# Designing a minibinder for a Rhodovibrio DUF29 protein

The target was a DUF29 domain-containing protein from Rhodovibrio.

Target sequence: MAGNDLYHRDYYRWTREQAARLRALAYRQEQEAGAPGEGSGLDVAHLAEEVAQAGRLELNRVTQYLTSTLIYVLEAAWLQHAPANRRWRGEAKSAAREAYQAFTDGMRPDLNIREIWADAVEETNVRLRETGEEMLPADVSCPLALDDLLARRLDANAAVSRVRAALLGDDGQGPCAAGPASPAS

Starting binder: MRRRRRRYLRQLFRQFFRFFQLLRQFIQAFRSGGENDPEFIELFRAIARIFRYFFNQASRFFRSS

Co-folded model of the target and the binder:
Amino acid sequence: MAGNDLYHRDYYRWTREQAARLRALAYRQEQEAGAPGEGSGLDVAHLAEEVAQAGRLELNRVTQYLTSTLIYVLEAAWLQHAPANRRWRGEAKSAAREAYQAFTDGMRPDLNIREIWADAVEETNVRLRETGEEMLPADVSCPLALDDLLARRLDANAAVSRVRAALLGDDGQGPCAAGPASPAS
Amino acid sequence: MRRRRRRYLRQLFRQFFRFFQLLRQFIQAFRSGGENDPEFIELFRAIARIFRYFFNQASRFFRSS
């Protein structure tokens, strides 16, 4: 059977496999040649690295979109009455759609939701500090699975509700929104 | 959203430039006698596929944006 064309089905996985083949080729050429690059062109090991980096560009793009998704969800969940809350929910939906569009299954082993969540929490805390808001509670695990985020149309309201529940825990003492959109309104 | 797309396009163009430099070097090696080497043909195929992906991504961004 003609093999599945991995390049078209899963470009990221293709770059990983292609880079591995090129590294093996580069190793074999070093074992056979007296001088690197003679008769075969330039540095095959360098080409292997560039192919791997092409795939890494796509993985980084998806990672960045997922991190952005979680930042906006965290902001909307934490500051539920802020004037920007509707905008944050919209931005989360937009970033998740970009992640979904760029995602391929070969990326799954390299998409670490715990690390993405940690980065999103750290950045959200930077933003909260810059605006004089109370920072997120420590030691909250991500309540969302990777597949909750990798949806063609993120249910932003559900995601925000689940994250808010996790942030409040059983002691549900999260801050009210600071500034003009106080919870009393 | 348009900001994230512009950042990606800039990174993609940066990657394109690096592959273009490699392509020039590989063309020079091809002219120096590499044209009948099956392994050299596989290298060109890999480079060509990366360029095809680049053009597909760039084209989609300009048409869908």

All structures and outcomes here were computed, so they describe predicted interfaces rather than measured affinities.

## Step 1: F26A/R49A

With F26A/R49A, the binder ranked far worse than the starting design. Binder F26, in the first helix, had packed against target L42 and L47. Binder R49, in the second, had formed a salt bridge with target D5 and lain against Y7 and W14. The double alanine variant could not be placed reliably on the target. Removing two large side chains probably cost too much packing, but this step could not apportion the loss.

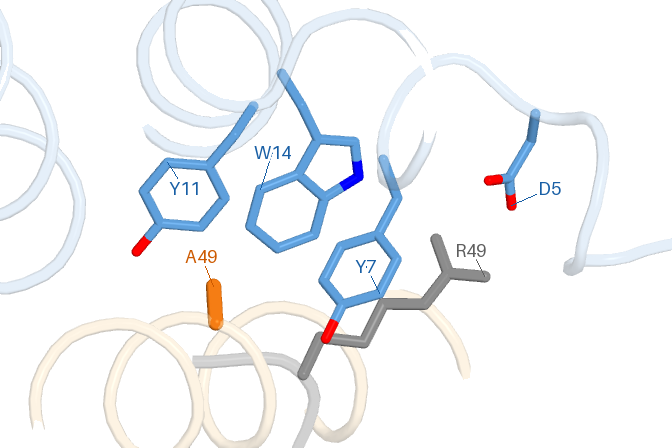
R49A near target D5, Y7, Y11 and W14, with the old side chain gray, the new one orange and target residues blue. The close-ups each come from a single predicted structure, whose polar contacts are dashed; only those that persist from model to model count as bonds in the text.

## Step 2: Y8V/I47L

Y8V/I47L sharply reduced predicted binding relative to the start. Binder Y8, in the first helix, had covered target L57, E58 and R61 and hydrogen-bonded to E58, while binder I47, in the second, had met target L47. Again, no dependable binding arrangement emerged. Valine lacks both the reach and the hydroxyl of tyrosine, making it the likelier culprit, although leucine's different branching could also have mattered.

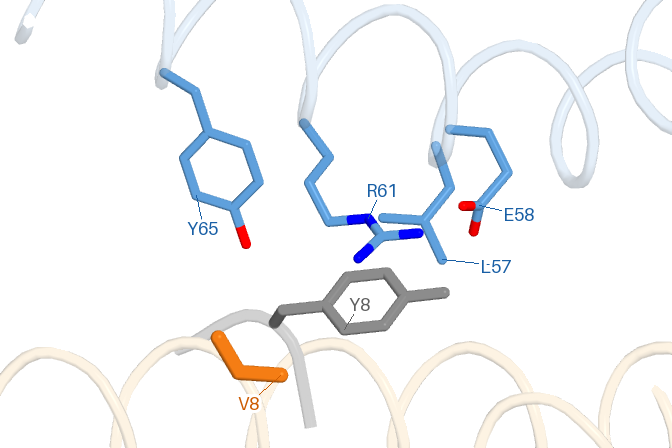
Y8V near target L57, E58, R61 and Y65, with the variant laid onto the earlier design's pose.

## Step 3: R4I

R4I improved predicted binding and became the best design so far. Near the start of the binder's first helix, arginine had lain against target Y65 and A95; isoleucine sat against Q64 and Y65. Binder M1 now reached target Y65 and A95, and binder Q57 gained a hydrogen bond to target R61, while binder A29 lost contact with target G41. A compact hydrophobic side chain plausibly suited the tyrosine ring better and left room for the neighboring methionine.

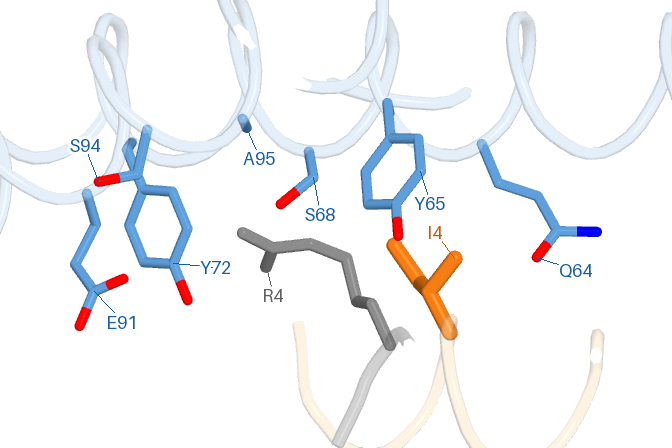
R4I with target residues including Q64, Y65 and A95.

## Step 4: A46I/Y53H

Added to R4I, A46I/Y53H ranked better and was carried forward. Both positions lay in the binder's second helix. Alanine had touched target Q18, whereas isoleucine reached target W14 and L22, apparently filling a hydrophobic space.

Histidine at binder position 53 kept the tyrosine's hydrogen bond to target E58, its packing on Y11 and its backbone hydrogen bond to Y7, but no longer packed against E58. Binder R52 gained contact with target Y7, and binder L43 lost target V44. The new packing at position 46 offered an attractive explanation, though neither change was tested alone.

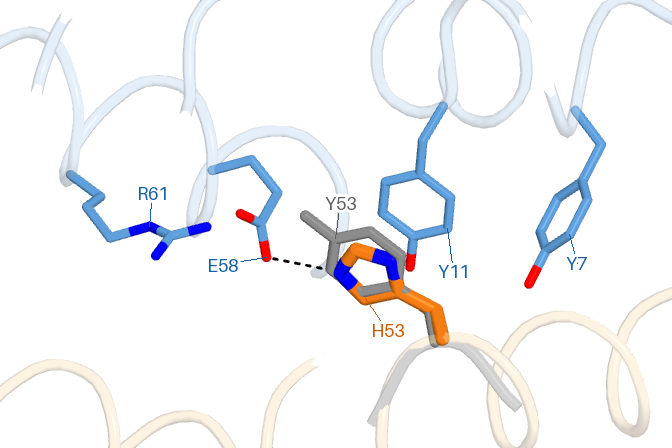
Y53H beside target Y7, Y11, E58 and R61.

## Step 5: I47H

Predicted binding was reduced by I47H, so isoleucine stayed. It had packed against target L47, which histidine only grazed. Binder F19 also lost that leucine, and binder R52 lost target Y7. New hydrogen bonds from the binder's first helix to target Q53 and D43 evidently did not compensate. A polar ring seemed a poor fit for the hydrophobic cluster around target L47.

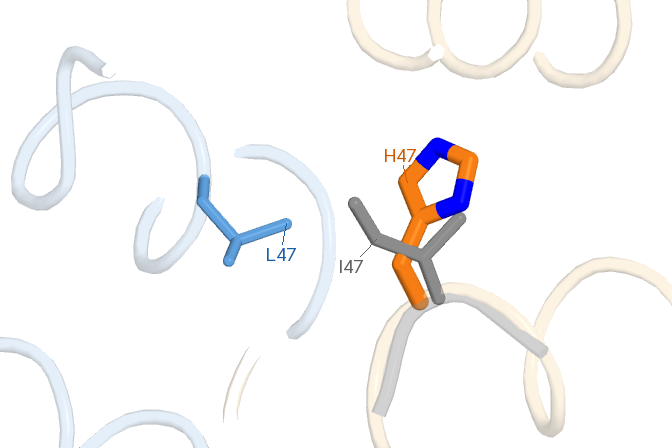
I47H next to target L47.

## Step 6: E39D/I46L

E39D/I46L ranked about level with the best design so far and was not kept. At binder position 39, in the second helix, aspartate touched target L25 as glutamate had. Leucine at position 46 preserved the packing on target W14 and L22 and added Q18. This surface appeared to accept either branched hydrocarbon.

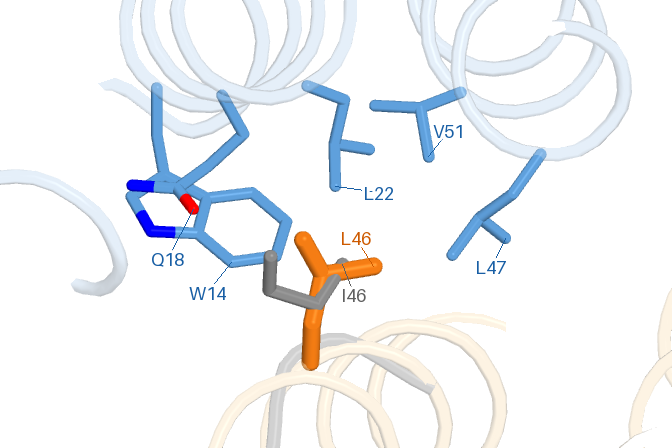
I46L among target W14, Q18, L22, L47 and V51.

## Step 7: M1N

M1N left predicted binding essentially unchanged and was not adopted. The binder's terminal methionine had stretched across target Y65, S94, A95 and E98. Asparagine kept Y65 and A95 and formed a hydrogen bond to target S68. At this presumably flexible end, exchanging some packing for a polar contact may have been an even trade.

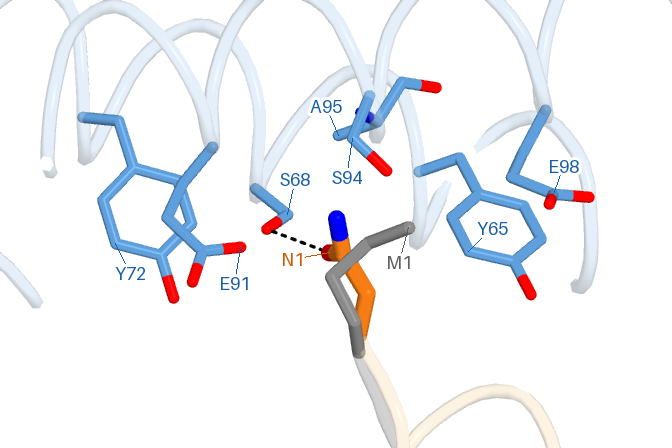
M1N with target residues including Y65, S68, S94, A95 and E98.

## Step 8: E39D

On its own, E39D made no appreciable difference to the ranking, and glutamate was retained. Both acids contacted target L25, and binder H53 picked up packing on target E58 in the variant. Shortening the side chain preserved its charge and its partner, suggesting that exact length mattered little here.

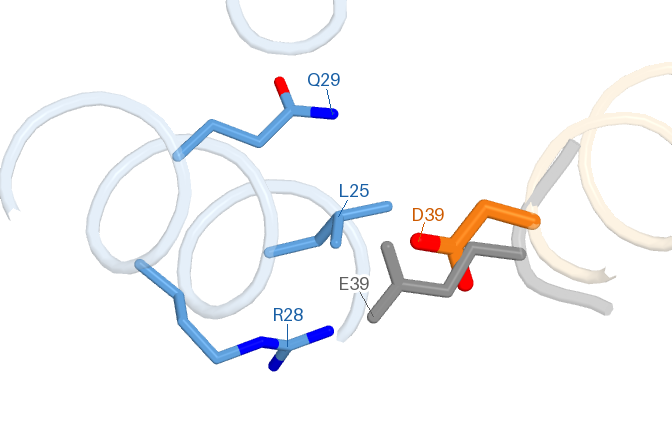
E39D near target L25, R28 and Q29.

## Step 9: Q25E

Predicted binding held steady with Q25E, which was set aside. Binder Q25, in the first helix, had only brushed target D43, and glutamate made no persistent contact. Binder H53 again packed against target E58. A new negative charge near an aspartate might have been costly, but this side chain was probably too peripheral to matter.

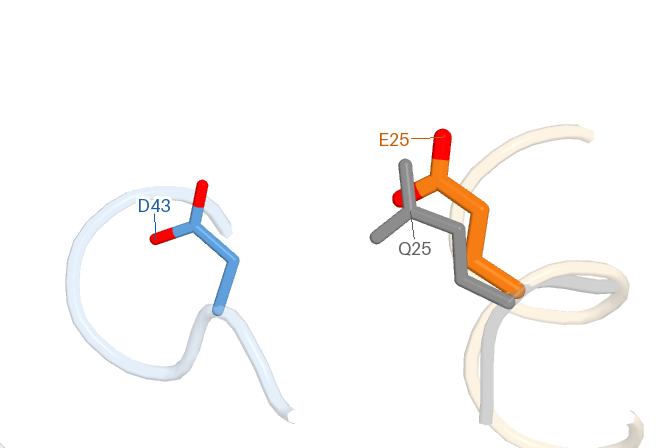
Q25E near target D43.

## Step 10: Y8F/L43Q

The Y8F/L43Q variant ranked worse than the best design so far. Phenylalanine at binder position 8 still covered target L57, E58 and R61 but could not hydrogen-bond to E58. Glutamine at position 43, in the second helix, still touched target L47, now bringing a polar amide to a hydrophobic neighbor. Binder R52 also lost target Y7. Either the missing hydroxyl or the added polarity could have explained the decline, and both changes were dropped.

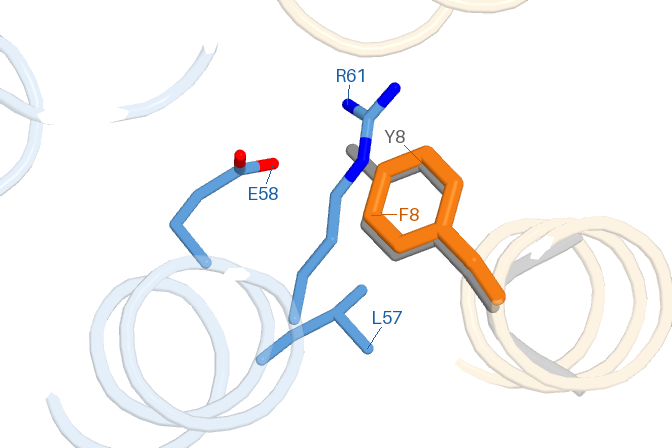
Y8F against target L57, E58 and R61.

## Step 11: M1N/E39D

Combining M1N/E39D left the ranking about the same, as each change had separately. Binder N1 again touched target Y65 and A95, but its hydrogen bond went to S94 rather than S68. Binder D39 kept target L25. The switch of serine partner suggested a loosely positioned terminus, and the pair was not retained.

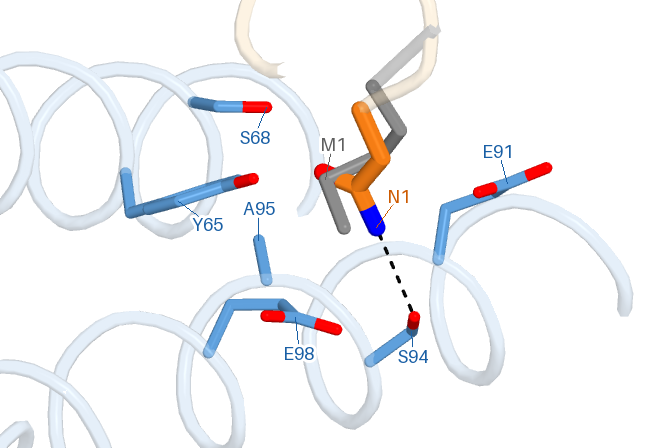
M1N with target residues including Y65, S68, S94 and A95.

## Step 12: R49L/R52E

R49L/R52E yielded much the same predicted binding and was not carried forward. Leucine at binder position 49 gave up the salt bridge to target D5 but kept the packing on Y7 and W14 and the backbone hydrogen bond to Y7. One turn along the helix, binder E52 touched target Y7 despite its reversed charge.

Binder R45 gained a hydrogen bond to target N4, binder H53 packed on target Y7 and E58, and binder M1 lost target E98. Neither replaced arginine seemed essential, although the new contacts may have masked a cost.

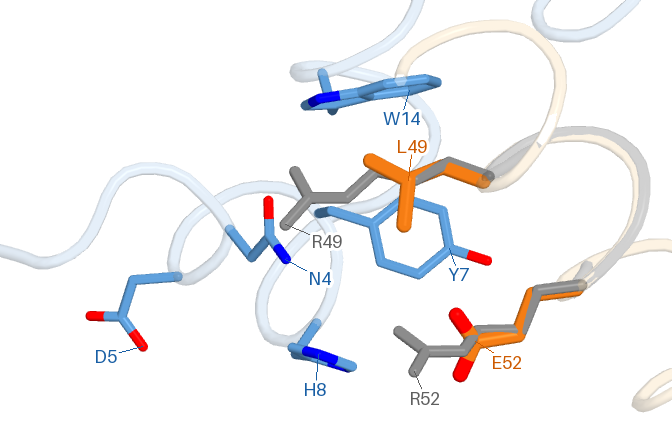
R49L/R52E beside target N4, D5, Y7, H8 and W14.

## Step 13: I46E

I46E caused a large drop in predicted binding, and isoleucine was kept. Glutamate formed a salt bridge with target R21 but abandoned the packing on W14 and L22. The neighbors shifted too: binder L43 moved from target L47 to L25 and L42, binder E39 lost target L25, and binder R49 lost its backbone hydrogen bond to target Y7. Binder H53 gained packing on that tyrosine. Since leucine had been tolerated at position 46, the site seemed to favor hydrophobic character, for which a salt bridge was no substitute.

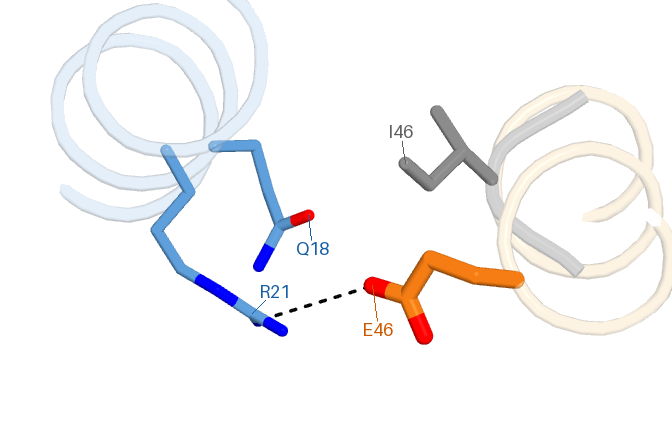
I46E near target Q18 and R21, with the old binder laid onto the new pose.

## Step 14: F26Y/F40Y

With F26Y/F40Y the ranking scarcely moved, so both phenylalanines stayed. Binder Y26 preserved the packing on target L42, D43 and L47 and added a hydrogen bond to the D43 backbone. Binder Y40, in the second helix, still met target L42. This target loop apparently had room for the hydroxyls, but the new bond may only have repaid the cost of displacing water.

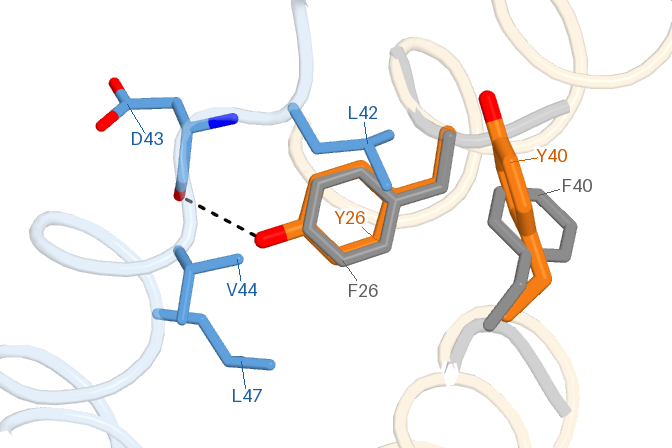
F26Y/F40Y against target L42, D43, V44 and L47.

## Step 15: R49A

R49A alone left predicted binding about unchanged and was not adopted. Alanine lost the salt bridge to target D5 but still contacted Y7 and W14. The hydrogen bond to target Y7 survived because it came from the binder's backbone. This pointed to F26A as the likelier cause of the loss in step 1, though only indirectly: the binder had since acquired other changes, and F26A was never tried alone.

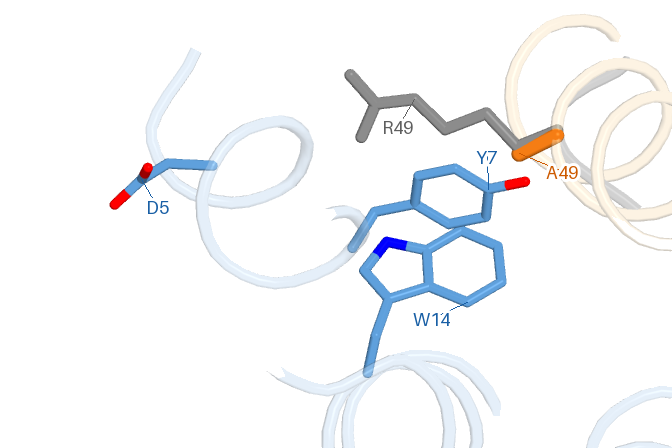
R49A near target D5, Y7 and W14.

## The final design

The best design overall came from step 4 and carried R4I/A46I/Y53H. It ranked far better than the start, and its interface was predicted with confidence.

Final binder: MRRIRRRYLRQLFRQFFRFFQLLRQFIQAFRSGGENDPEFIELFRIIARIFRHFFNQASRFFRSS

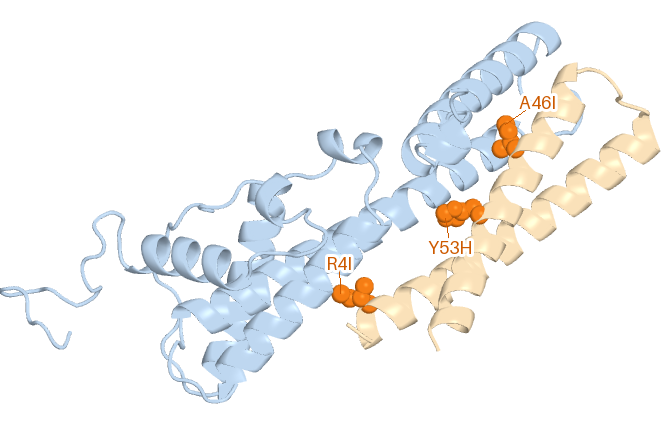
The whole final complex, with the target pale blue, the binder pale orange and the side chains that differ from the start as orange spheres.

## What this target wants from a binder

The predictions favored hydrophobic packing from both binder helices. Isoleucine suited binder position 4, against target Y65, and isoleucine or leucine suited position 46, against target W14 and L22. Around target L47, binder F19, L22, F26, L43 and I47 formed a nonpolar cluster, with either phenylalanine or tyrosine accepted at 26.

The favored design also hydrogen-bonded to target E58 through binder Y8 and H53, although the evidence for both came from paired changes. Binder R18, paired with target E50, and binder I50, against target Y11 and W14, were never varied. Binder positions 1, 25, 39, 40, 49 and 52 tolerated the replacements tried.

The predictions argued most clearly against glutamate at binder position 46 and histidine at 47, and more tentatively against shrinking the aromatics at 8 and 26 or making 43 polar. Extra hydrogen bonds and salt bridges did not make up for lost hydrophobic packing at the center of this interface.